Target, MSTAQSLKSVDYEVFGRVQGVCFRMYTEDEARKIGVVGWVKNTSKGTVTGQVQGPEDKVNSMKSWLSKVGSPSSRIDRTNFSNEKTISKLEYSNFSIRY
Starting design, DEELSEEERRLLRRMKRELERELRRIEREVVERGRREGLRGEEGRREAALEFDDRYERLMREAAKRLHRRRPRRYKKLFDELMRLMAEVYERIQ

Co-folded model of the target and the binder:
Amino acid sequence: MSTAQSLKSVDYEVFGRVQGVCFRMYTEDEARKIGVVGWVKNTSKGTVTGQVQGPEDKVNSMKSWLSKVGSPSSRIDRTNFSNEKTISKLEYSNFSIRY
Amino acid sequence: DEELSEEERRLLRRMKRELERELRRIEREVVERGRREGLRGEEGRREAALEFDDRYERLMREAAKRLHRRRPRRYKKLFDELMRLMAEVYERIQ
Repeated sequence: MSTAQSLKSVDYEVFGRVQGVCFRMYTEDEARKIGVVGWVKNTSKGTVTGQVQGPEDKVNSMKSWLSKVGSPSSRIDRTNFSNEKTISKLEYSNFSIRY
Repeated sequence: DEELSEEERRLLRRMKRELERELRRIEREVVERGRREGLRGEEGRREAALEFDDRYERLMREAAKRLHRRRPRRYKKLFDELMRLMAEVYERIQ
């Protein structure tokens, strides 16, 4: 018997050398590979921010990538996660880059 | 993680040169547009930096598509290496 996982939503902000390294492009690719939805954008203060939603185990995988891996040329100094909560349904149909 | 062939290295060097030329053109266009629109101070620099990075990422997306068409089984490895080469270019232009 399989148990359906709860859906989670989490906001994130990634600090470090994360602009100029195609971080958003790699984030989109990883999100689609893992199977989560949401969005990612650059901020004017030099960070990358966004939101991830999906089954809990997949959101946890994405959180790990956002804090420990990133794009090949990036240097992640730290990643802040906030507003983590259980949701009843996904709020996005895909994962997208916001410009 | 396989080593790159000499043919692949030549391809990446050629692509790097082409992309660097495009990126320098983008940089000039972003600066000129900012001047025309009167963008000044820290806010203007931040907006220019965001536009430059947006244009850079679009340029690199097209490069990835080109690698995929040319080397569909190798393109991820080749693109990762191209990104490493271009990161140095990006920092010099910035």

The target is Acylphosphatase-2, a small enzyme that hydrolyses acylphosphates. The binder is a minibinder of 94 residues whose second and third helices face the target. Where should we look on the target? At the loop Q19 to C22, the helix that follows it (R24, M25, Y26, E28, D29), and the neighbours R17, N42 to S44, P72, S73, I97 and Y99.

In the starting design, D53 and D54 on helix 2 both form salt bridges with the target's R24, and L50 lies against N42, T43 and S44. On helix 3, F79 rests on M25 and Y26, M83 on V21, C22 and Y26, and Y90 on G20. Each design below makes one or two substitutions in the parent, the best design so far, and replaces it only if predicted to be better. No binding has been measured: the structures are computed, and each effect is inferred from how a structure prediction model rates the interface.

## Design 1: R61Y + F79N

R61, on helix 2, lies over the target's M25 and forms a salt bridge with E28. F79, on helix 3, covers M25 and Y26. What if the first becomes aromatic and the second polar? Is this design predicted to outperform the parent at binding?

Result: No, the two are predicted to perform about alike, so the starting design remains the parent. Y61 now touches C22, M25 and Y26, while N79 hydrogen-bonds to S73. The binder also shifts: E57 gains contacts at G20 and V21, but R46 and L50 lose theirs at S44. Perhaps these gains and losses offset each other.

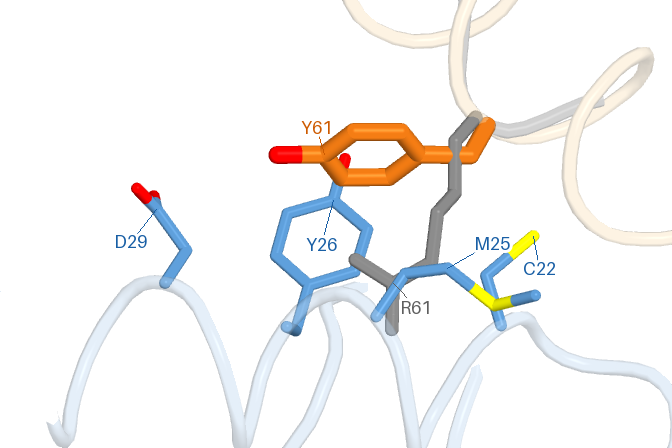
R61Y beside target residues C22, M25, Y26 and D29, with the old side chain in gray, the new one in orange and the target in blue. Here and below, any dashes link polar atoms that lie close in one sampled model; only those that persist from model to model count as bonds in the text.

## Design 2: E57M

E57 sits mid-interface on helix 2. It touches the target's C22, R24 and M25, with a salt bridge to R24 and a hydrogen bond to the backbone of M25. Methionine can make neither. In what direction, if any, would E57M move predicted binding?

Result: Upward, by prediction, and E57M becomes the parent. M57 keeps its contacts with C22, R24 and M25 and adds I97 and Y99. A likely reason is that an uncharged, apolar side chain suits the surface formed by M25, I97 and Y99, while D53 and D54 still supply acid to R24.

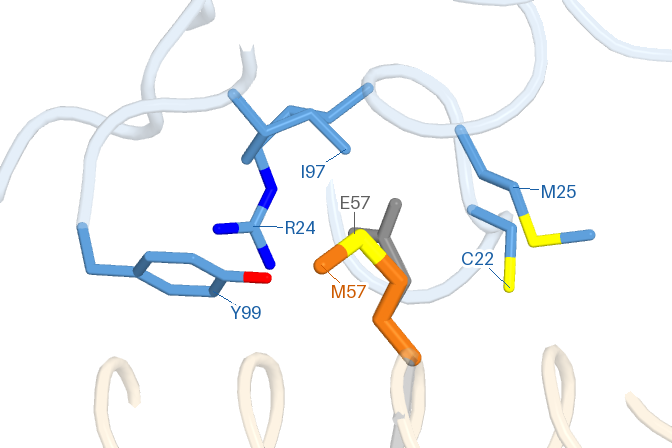
E57M beside target residues C22, R24, M25, I97 and Y99.

## Design 3: E27H + E91R

E27, on helix 1, has no steady contact with the target. E91, near the end of helix 3, forms a salt bridge with the target's R17, and arginine would reverse its charge. Is this design predicted to bind less well than the parent?

Result: No; better binding is predicted, and both substitutions carry forward. Yet H27 still touches nothing steadily, and R91 now sits near R17 with the same charge, which should if anything repel. The contacts do not explain the gain, and the pair leaves open which substitution brings it.

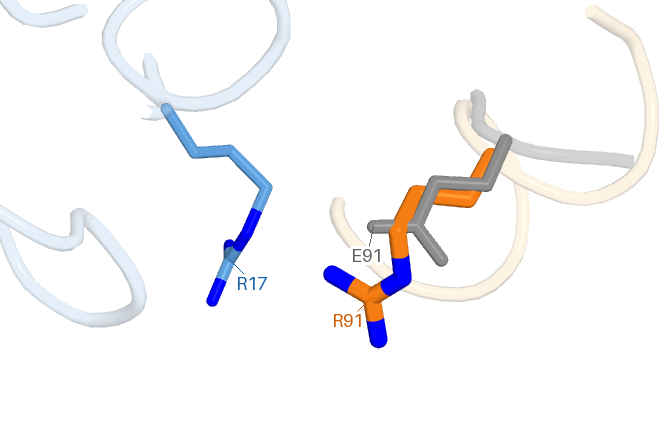
E91R beside target residue R17.

## Design 4: R46N + D80S

R46, at the start of the helix 2 interface, rests on the target's S44. D80, on helix 3, hydrogen-bonds to Y26 and lies against P72. Both are replaced by smaller, uncharged residues. What, is the predicted consequence for binding?

Result: Decline, and a large one; the parent stays. N46 has no steady contact, and S80 only grazes Y26 and D29. Nearby, L50 loses N42, D53 loses Q19 and Y56 loses G20. The shorter side chains probably give up reach at both places, though the pair cannot say which loss matters more.

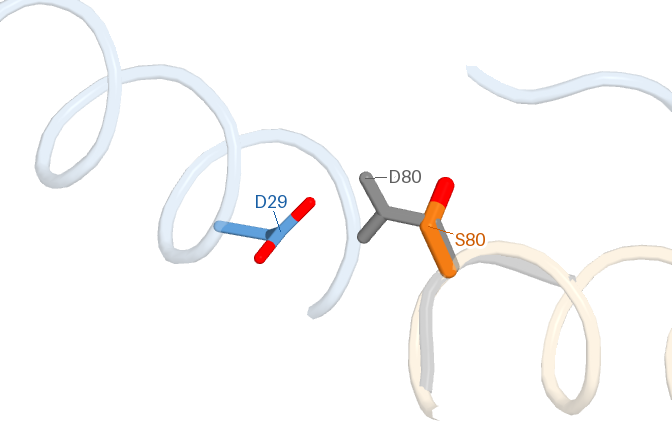
D80S beside target residue D29.

## Design 5: Y56W + M83N

Y56, on helix 2, covers the target's G20 and C22. M83, on helix 3, lies against V21, C22 and Y26. One aromatic replaces another, and a polar side chain replaces an apolar one. Would this pair be predicted to disrupt binding to the target?

Result: Yes, binding is predicted to weaken, and the parent stays. W56 gains a hydrogen bond to the backbone of G20 but leaves C22. N83 gains one to the backbone of V21, keeps C22 and loses Y26. It may be that the new hydrogen bonds do not repay the lost apolar contact.

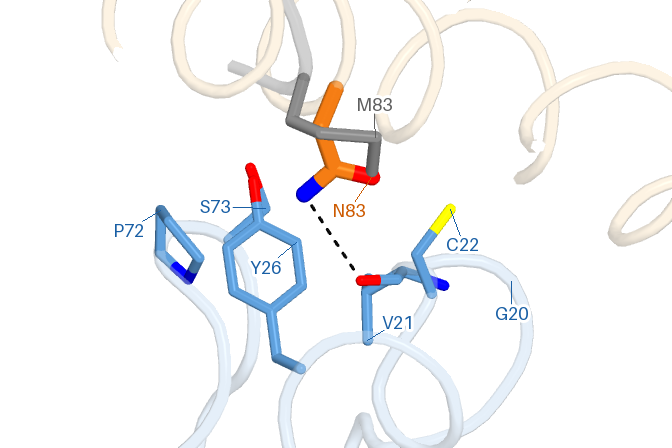
M83N beside target residues G20, V21, C22, Y26, P72 and S73.

## Design 6: D53E + D80L

D53 is the busiest polar residue on helix 2: it touches the target's Q19, forms a salt bridge with R24, and hydrogen-bonds to N42 and to the backbone of G20. D80 bonds to Y26 and rests on P72. Glutamate keeps the charge at 53 but is longer; leucine removes the charge at 80. Is this design predicted to bind more tightly than the parent?

Result: No; binding is predicted to be far weaker, and the parent stays. E53 keeps R24 and the G20 backbone and adds the backbone of C22, but loses Q19 and N42. L80 only brushes D29. The whole pose moves, and R46 and L50 leave S44. One plausible reason is that leucine cannot replace the hydrogen bond to Y26.

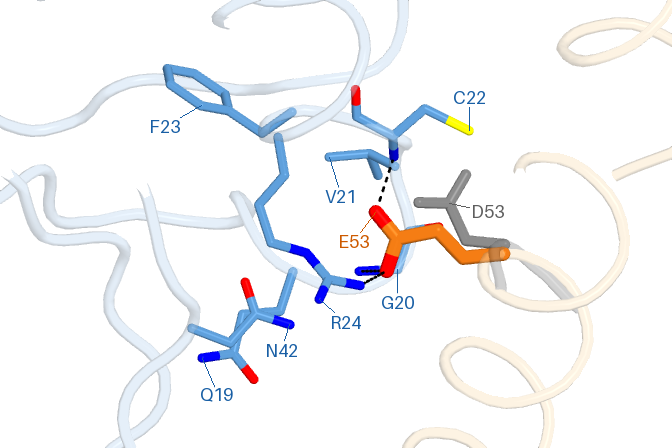
D53E beside target residues Q19, G20, V21, C22, F23, R24 and N42.

## Design 7: R46N + D53E

Now the longer acid at 53 comes with a different partner, asparagine in place of the R46 that rests on the target's S44. D53 still starts with Q19, R24, N42 and the G20 backbone. Is the design predicted to outperform the parent?

Result: No, it is predicted to underperform by a wide margin, and the parent stays. E53 holds Q19, N42 and the G20 backbone but loses the salt bridge with R24. N46 scarcely reaches S44, and M83 leaves Y26. In neither design with E53 does the longer acid keep all of D53's partners, which hints that length matters here as well as charge.

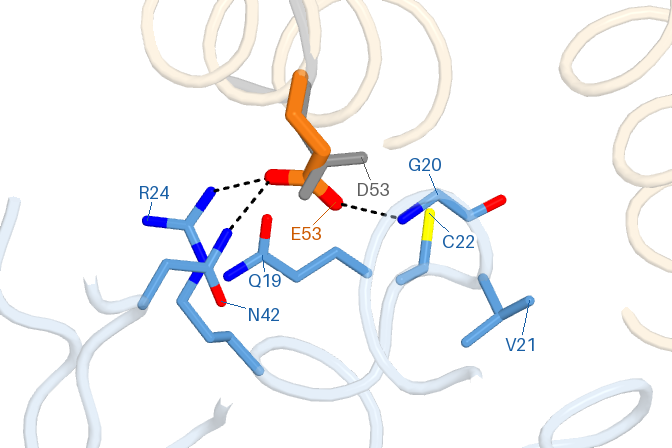
D53E, here made together with R46N, beside target residues Q19, G20, V21, C22, R24 and N42.

## Design 8: Y90D

Y90, near the end of helix 3, lies against the target's G20. Aspartate is smaller, charged and not aromatic. In what direction, if any, would this single substitution move predicted binding?

Result: Downward, and steeply, by prediction; the parent stays. D90 does find partners, hydrogen-bonding to Y26 and S73 and touching P72. But the pose shifts, and on helix 2 R46 and L50 lose S44 while L50 also loses N42. Perhaps the bulk of tyrosine against G20 helps hold the parent's pose, and new polar contacts do not make up for it.

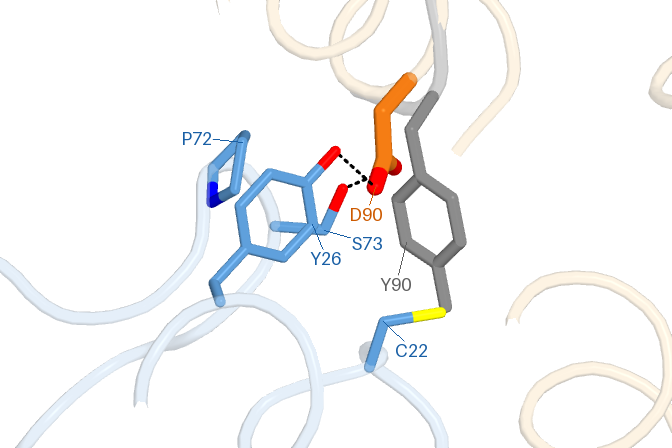
Y90D beside target residues C22, Y26, P72 and S73.

## Design 9: M57E

M57 touches the target's R24, M25, I97 and Y99. Suppose glutamate returns, now that residues 27 and 91 have changed. Would the predicted binding fall below the parent's?

Result: Yes, a decline is predicted, and M57 stays. E57 regains its salt bridge with R24 and its hydrogen bond to the backbone of M25, but gives up I97 and Y99. This mirrors E57M and supports the same inference: at this position, apolar contact appears to be worth more than one further charge near R24.

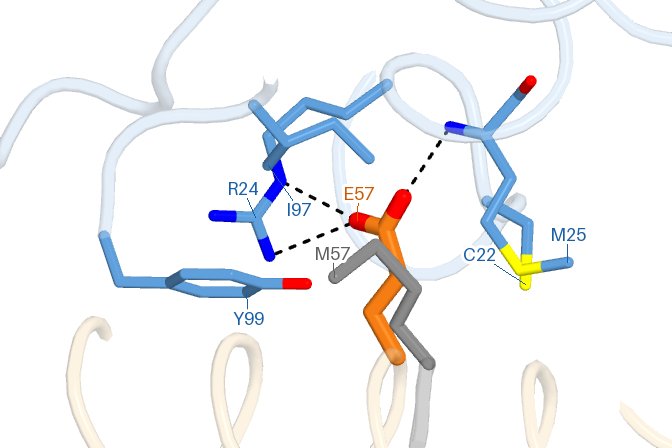
M57E beside target residues C22, R24, M25, I97 and Y99.

## Design 10: A64L + D80S

A64, on helix 2, sits at the edge of the interface, just reaching the target's M25. D80 holds Y26 by a hydrogen bond and rests on P72. What, happens to predicted binding when the first grows and the second shrinks?

Result: Decline, and the parent stays. L64 reaches M25 no better than alanine did, so the added bulk buys no visible contact. S80 loses the hydrogen bond to Y26 and only skims P72. The loss at 80 is the more visible one, though the pair does not prove it is the cause.

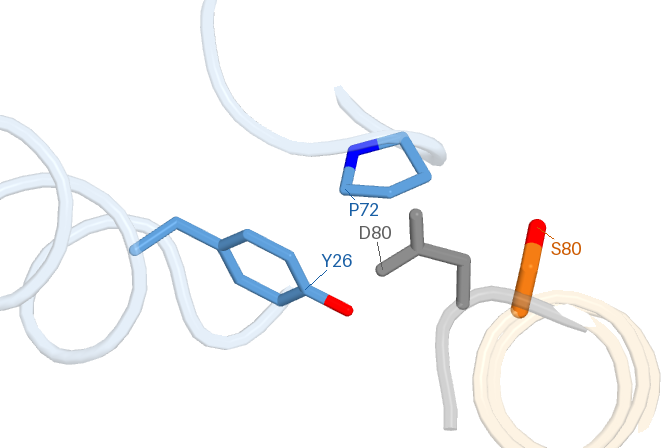
D80S, here made together with A64L, beside target residues Y26 and P72.

## Design 11: F79Y

F79 rests on the target's M25 and Y26. Tyrosine keeps the ring and adds one hydroxyl. Would so small a change be predicted to disrupt binding?

Result: Yes, binding is predicted to be badly disrupted, and the parent stays. Y79 only grazes M25 and loses Y26. The pose shifts: L50 leaves S44, Y56 leaves G20, and D80 comes near D29, which carries the same charge. A likely reason is that the added polar group fits poorly against apolar M25.

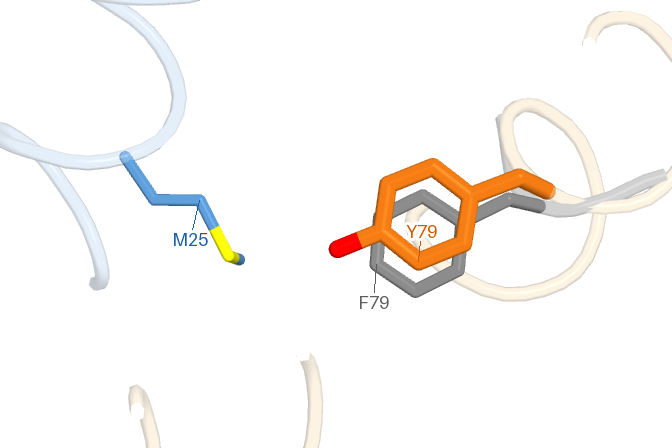
F79Y beside target residue M25.

## Design 12: D53N + F79W

Asparagine is close to D53 in size but has no charge to offer the target's R24. Tryptophan is larger than the F79 that covers M25 and Y26. Is this design predicted to bind more tightly than the parent?

Result: No; binding is predicted to be far weaker, and the parent stays. The model settles on no trustworthy placement, so the new contacts cannot be read. Losing the charge that pairs with R24 may contribute, but the larger ring at 79 is an equally open suspect.

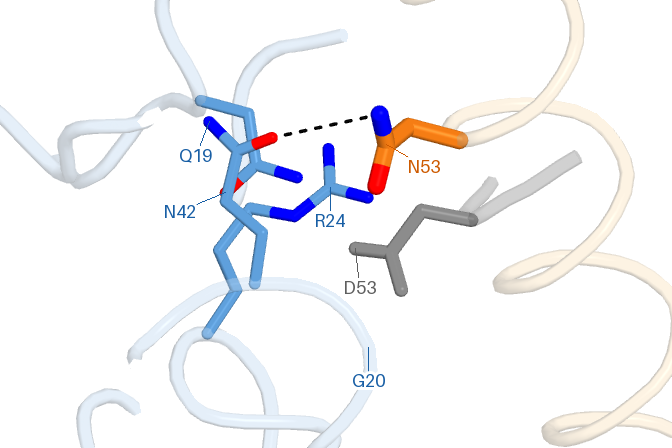
D53N beside target residues Q19, G20, R24 and N42.

## Design 13: L50H + D54T

L50 lies against the target's N42, T43 and S44. D54 forms a salt bridge with R24 and touches Y99. The substitutions put a polar ring at 50 and remove the charge at 54. Is the design predicted to outperform the parent?

Result: No, it is predicted to underperform severely, and the parent stays. Again the binder cannot be placed reliably, so there are no new contacts to interpret. The design gives up an apolar contact and a charge pair together, and either loss could plausibly hurt.

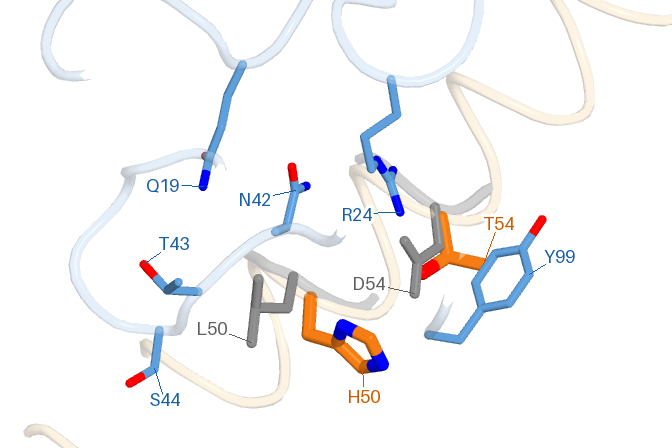
L50H and D54T beside target residues Q19, R24, N42, T43, S44 and Y99.

## Design 14: D53P + D80I

D53 holds the target's Q19, G20, R24 and N42, and D80 holds Y26 and P72. Proline and isoleucine carry no charge, and proline is a poor fit inside a helix. In what direction, if any, would this pair move predicted binding?

Result: Downward, very far, by prediction; the parent stays. No dependable pose emerges. Proline probably disturbs helix 2 as well as removing the acid, but isoleucine also removes D80's polar group, so the blame stays shared.

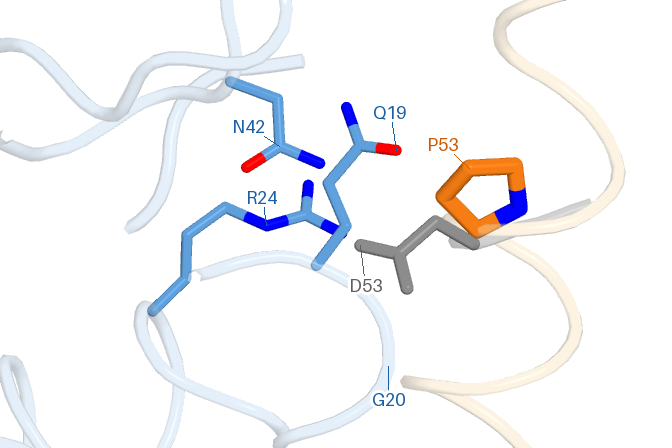
D53P beside target residues Q19, G20, R24 and N42.

## Design 15: Y56W + M60F

Y56 covers the target's G20 and C22, and M60, one turn along helix 2, also rests on C22. Both side chains become larger, and 60 becomes aromatic. Would the predicted binding fall below the parent's?

Result: Yes, a large decline is predicted, and the parent stays. The model gives no pose clear enough to read. Two bulkier rings may crowd the surface around C22, but that is only a guess from size.

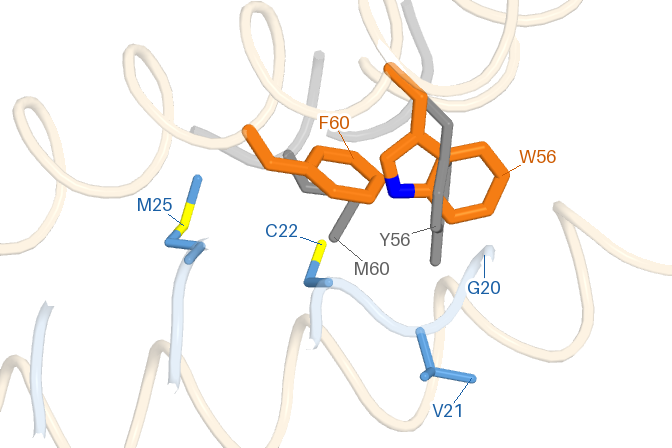
Y56W and M60F beside target residues G20, V21, C22 and M25.

## Design 16: R61Q + F79L

R61 touches the target's M25 and forms a salt bridge with E28. F79 covers M25 and Y26. Glutamine drops the charge, and leucine stays apolar without the ring. What, is the predicted consequence for binding?

Result: Improvement, and both substitutions enter the parent. Q61 and L79 each still touch M25. Elsewhere M83 gains M25 but leaves V21, and R46 gains a hydrogen bond to the backbone of S44. Leucine perhaps fits M25 more easily than a ring does, but the pair alone does not separate the two effects.

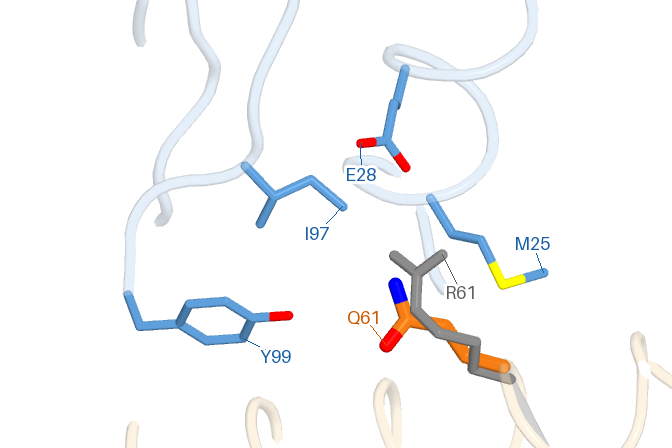
R61Q beside target residues M25, E28, I97 and Y99.

## Design 17: M57E + D80R

M57 touches the target's R24, M25, I97 and Y99, while D80 bonds to Y26 and rests on P72. One substitution brings in an acid, and the other reverses a charge. Would they be predicted to disrupt binding?

Result: Yes, binding is predicted to be severely disrupted, and the parent stays. E57 pairs with R24 again but loses I97 and Y99. R80 keeps P72 without the bond to Y26. K76 also loses its salt bridge with D29, and R84 leaves P72. The lost apolar contact at 57 fits the earlier decline with M57E, though the share due to R80 is unknown.

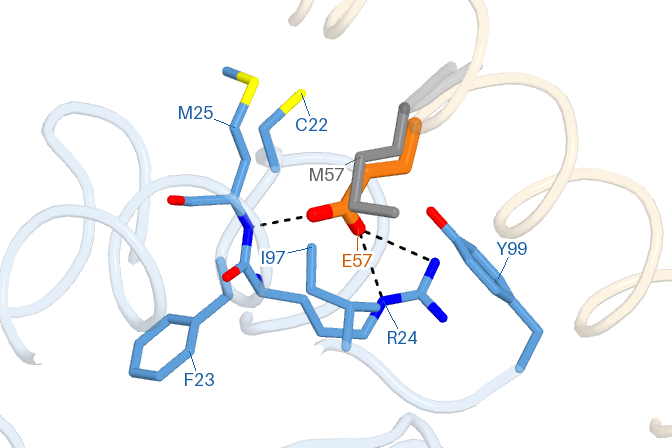
M57E, here made together with D80R, beside target residues C22, F23, R24, M25, I97 and Y99.

## Design 18: Q61R

Q61 touches the target's M25. Returning to arginine, with L79 kept in place, tests position 61 alone. Is this design predicted to bind more tightly than the parent?

Result: No, binding is predicted to be essentially unchanged, and Q61 stays. R61 recovers its salt bridge with E28, but R46 loses its hydrogen bond to the S44 backbone and K76 its salt bridge with D29, so gains and losses may cancel. Since arginine and glutamine do about equally well here, most of the gain from R61Q + F79L probably belongs to F79L.

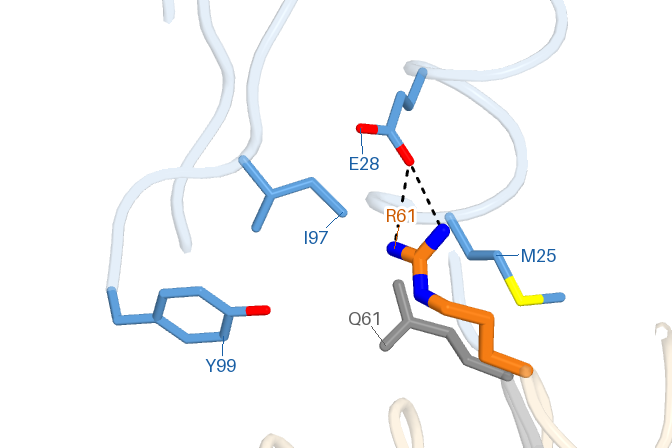
Q61R beside target residues M25, E28, I97 and Y99.

## What this target wants from a binder

The best design overall carries E27H, E57M, R61Q, F79L and E91R, and is predicted to bind far better than the starting design.

Final design, DEELSEEERRLLRRMKRELERELRRIHREVVERGRREGLRGEEGRREAALEFDDRYMRLMQEAAKRLHRRRPRRYKKLLDELMRLMAEVYRRIQ

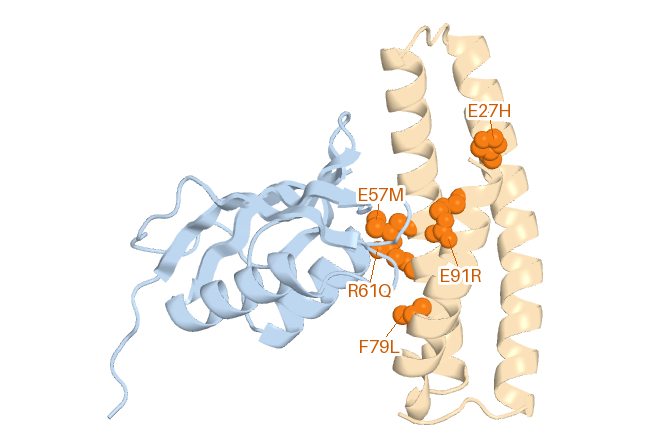
The whole final complex, with the target in pale blue, the binder in pale orange, and the side chains that differ from the starting design as orange spheres.

What do the predictions favor? Around the target's M25, I97 and Y99, they favor apolar side chains at 57 and 79. Methionine at 57 does better than glutamate, a comparison made alone in both directions. At 79 leucine looks best, though it arrived in a pair, and tyrosine, tested alone, is far worse than phenylalanine.

Near R24 they favor acid. D53 also reaches Q19, G20 and N42, and every design that replaces it, even with glutamate, falls far behind, though always with a second substitution. D54 is changed only once, also in a pair. Across from Y26 and P72, D80 looks worth keeping: serine, leucine, isoleucine and arginine all appear in designs predicted to be weaker, but never alone.

Y90 against G20 should stay large and aromatic rather than become a small acid. Y56, M60 and M83 around C22, L50 against N42 to S44, and R46 at S44 are best left as they are, with the caution that they were changed only in pairs. Position 61 is tolerant, taking arginine or glutamine about equally. The benefit of E27H + E91R appears in the predictions but is unexplained by the contacts, so it makes a poor general rule.

What should a designer avoid, then, if the predictions hold? An acid at 57, a hydroxyl at 79, the loss of acid facing R24, and the assumption that a new hydrogen bond pays for a lost fit.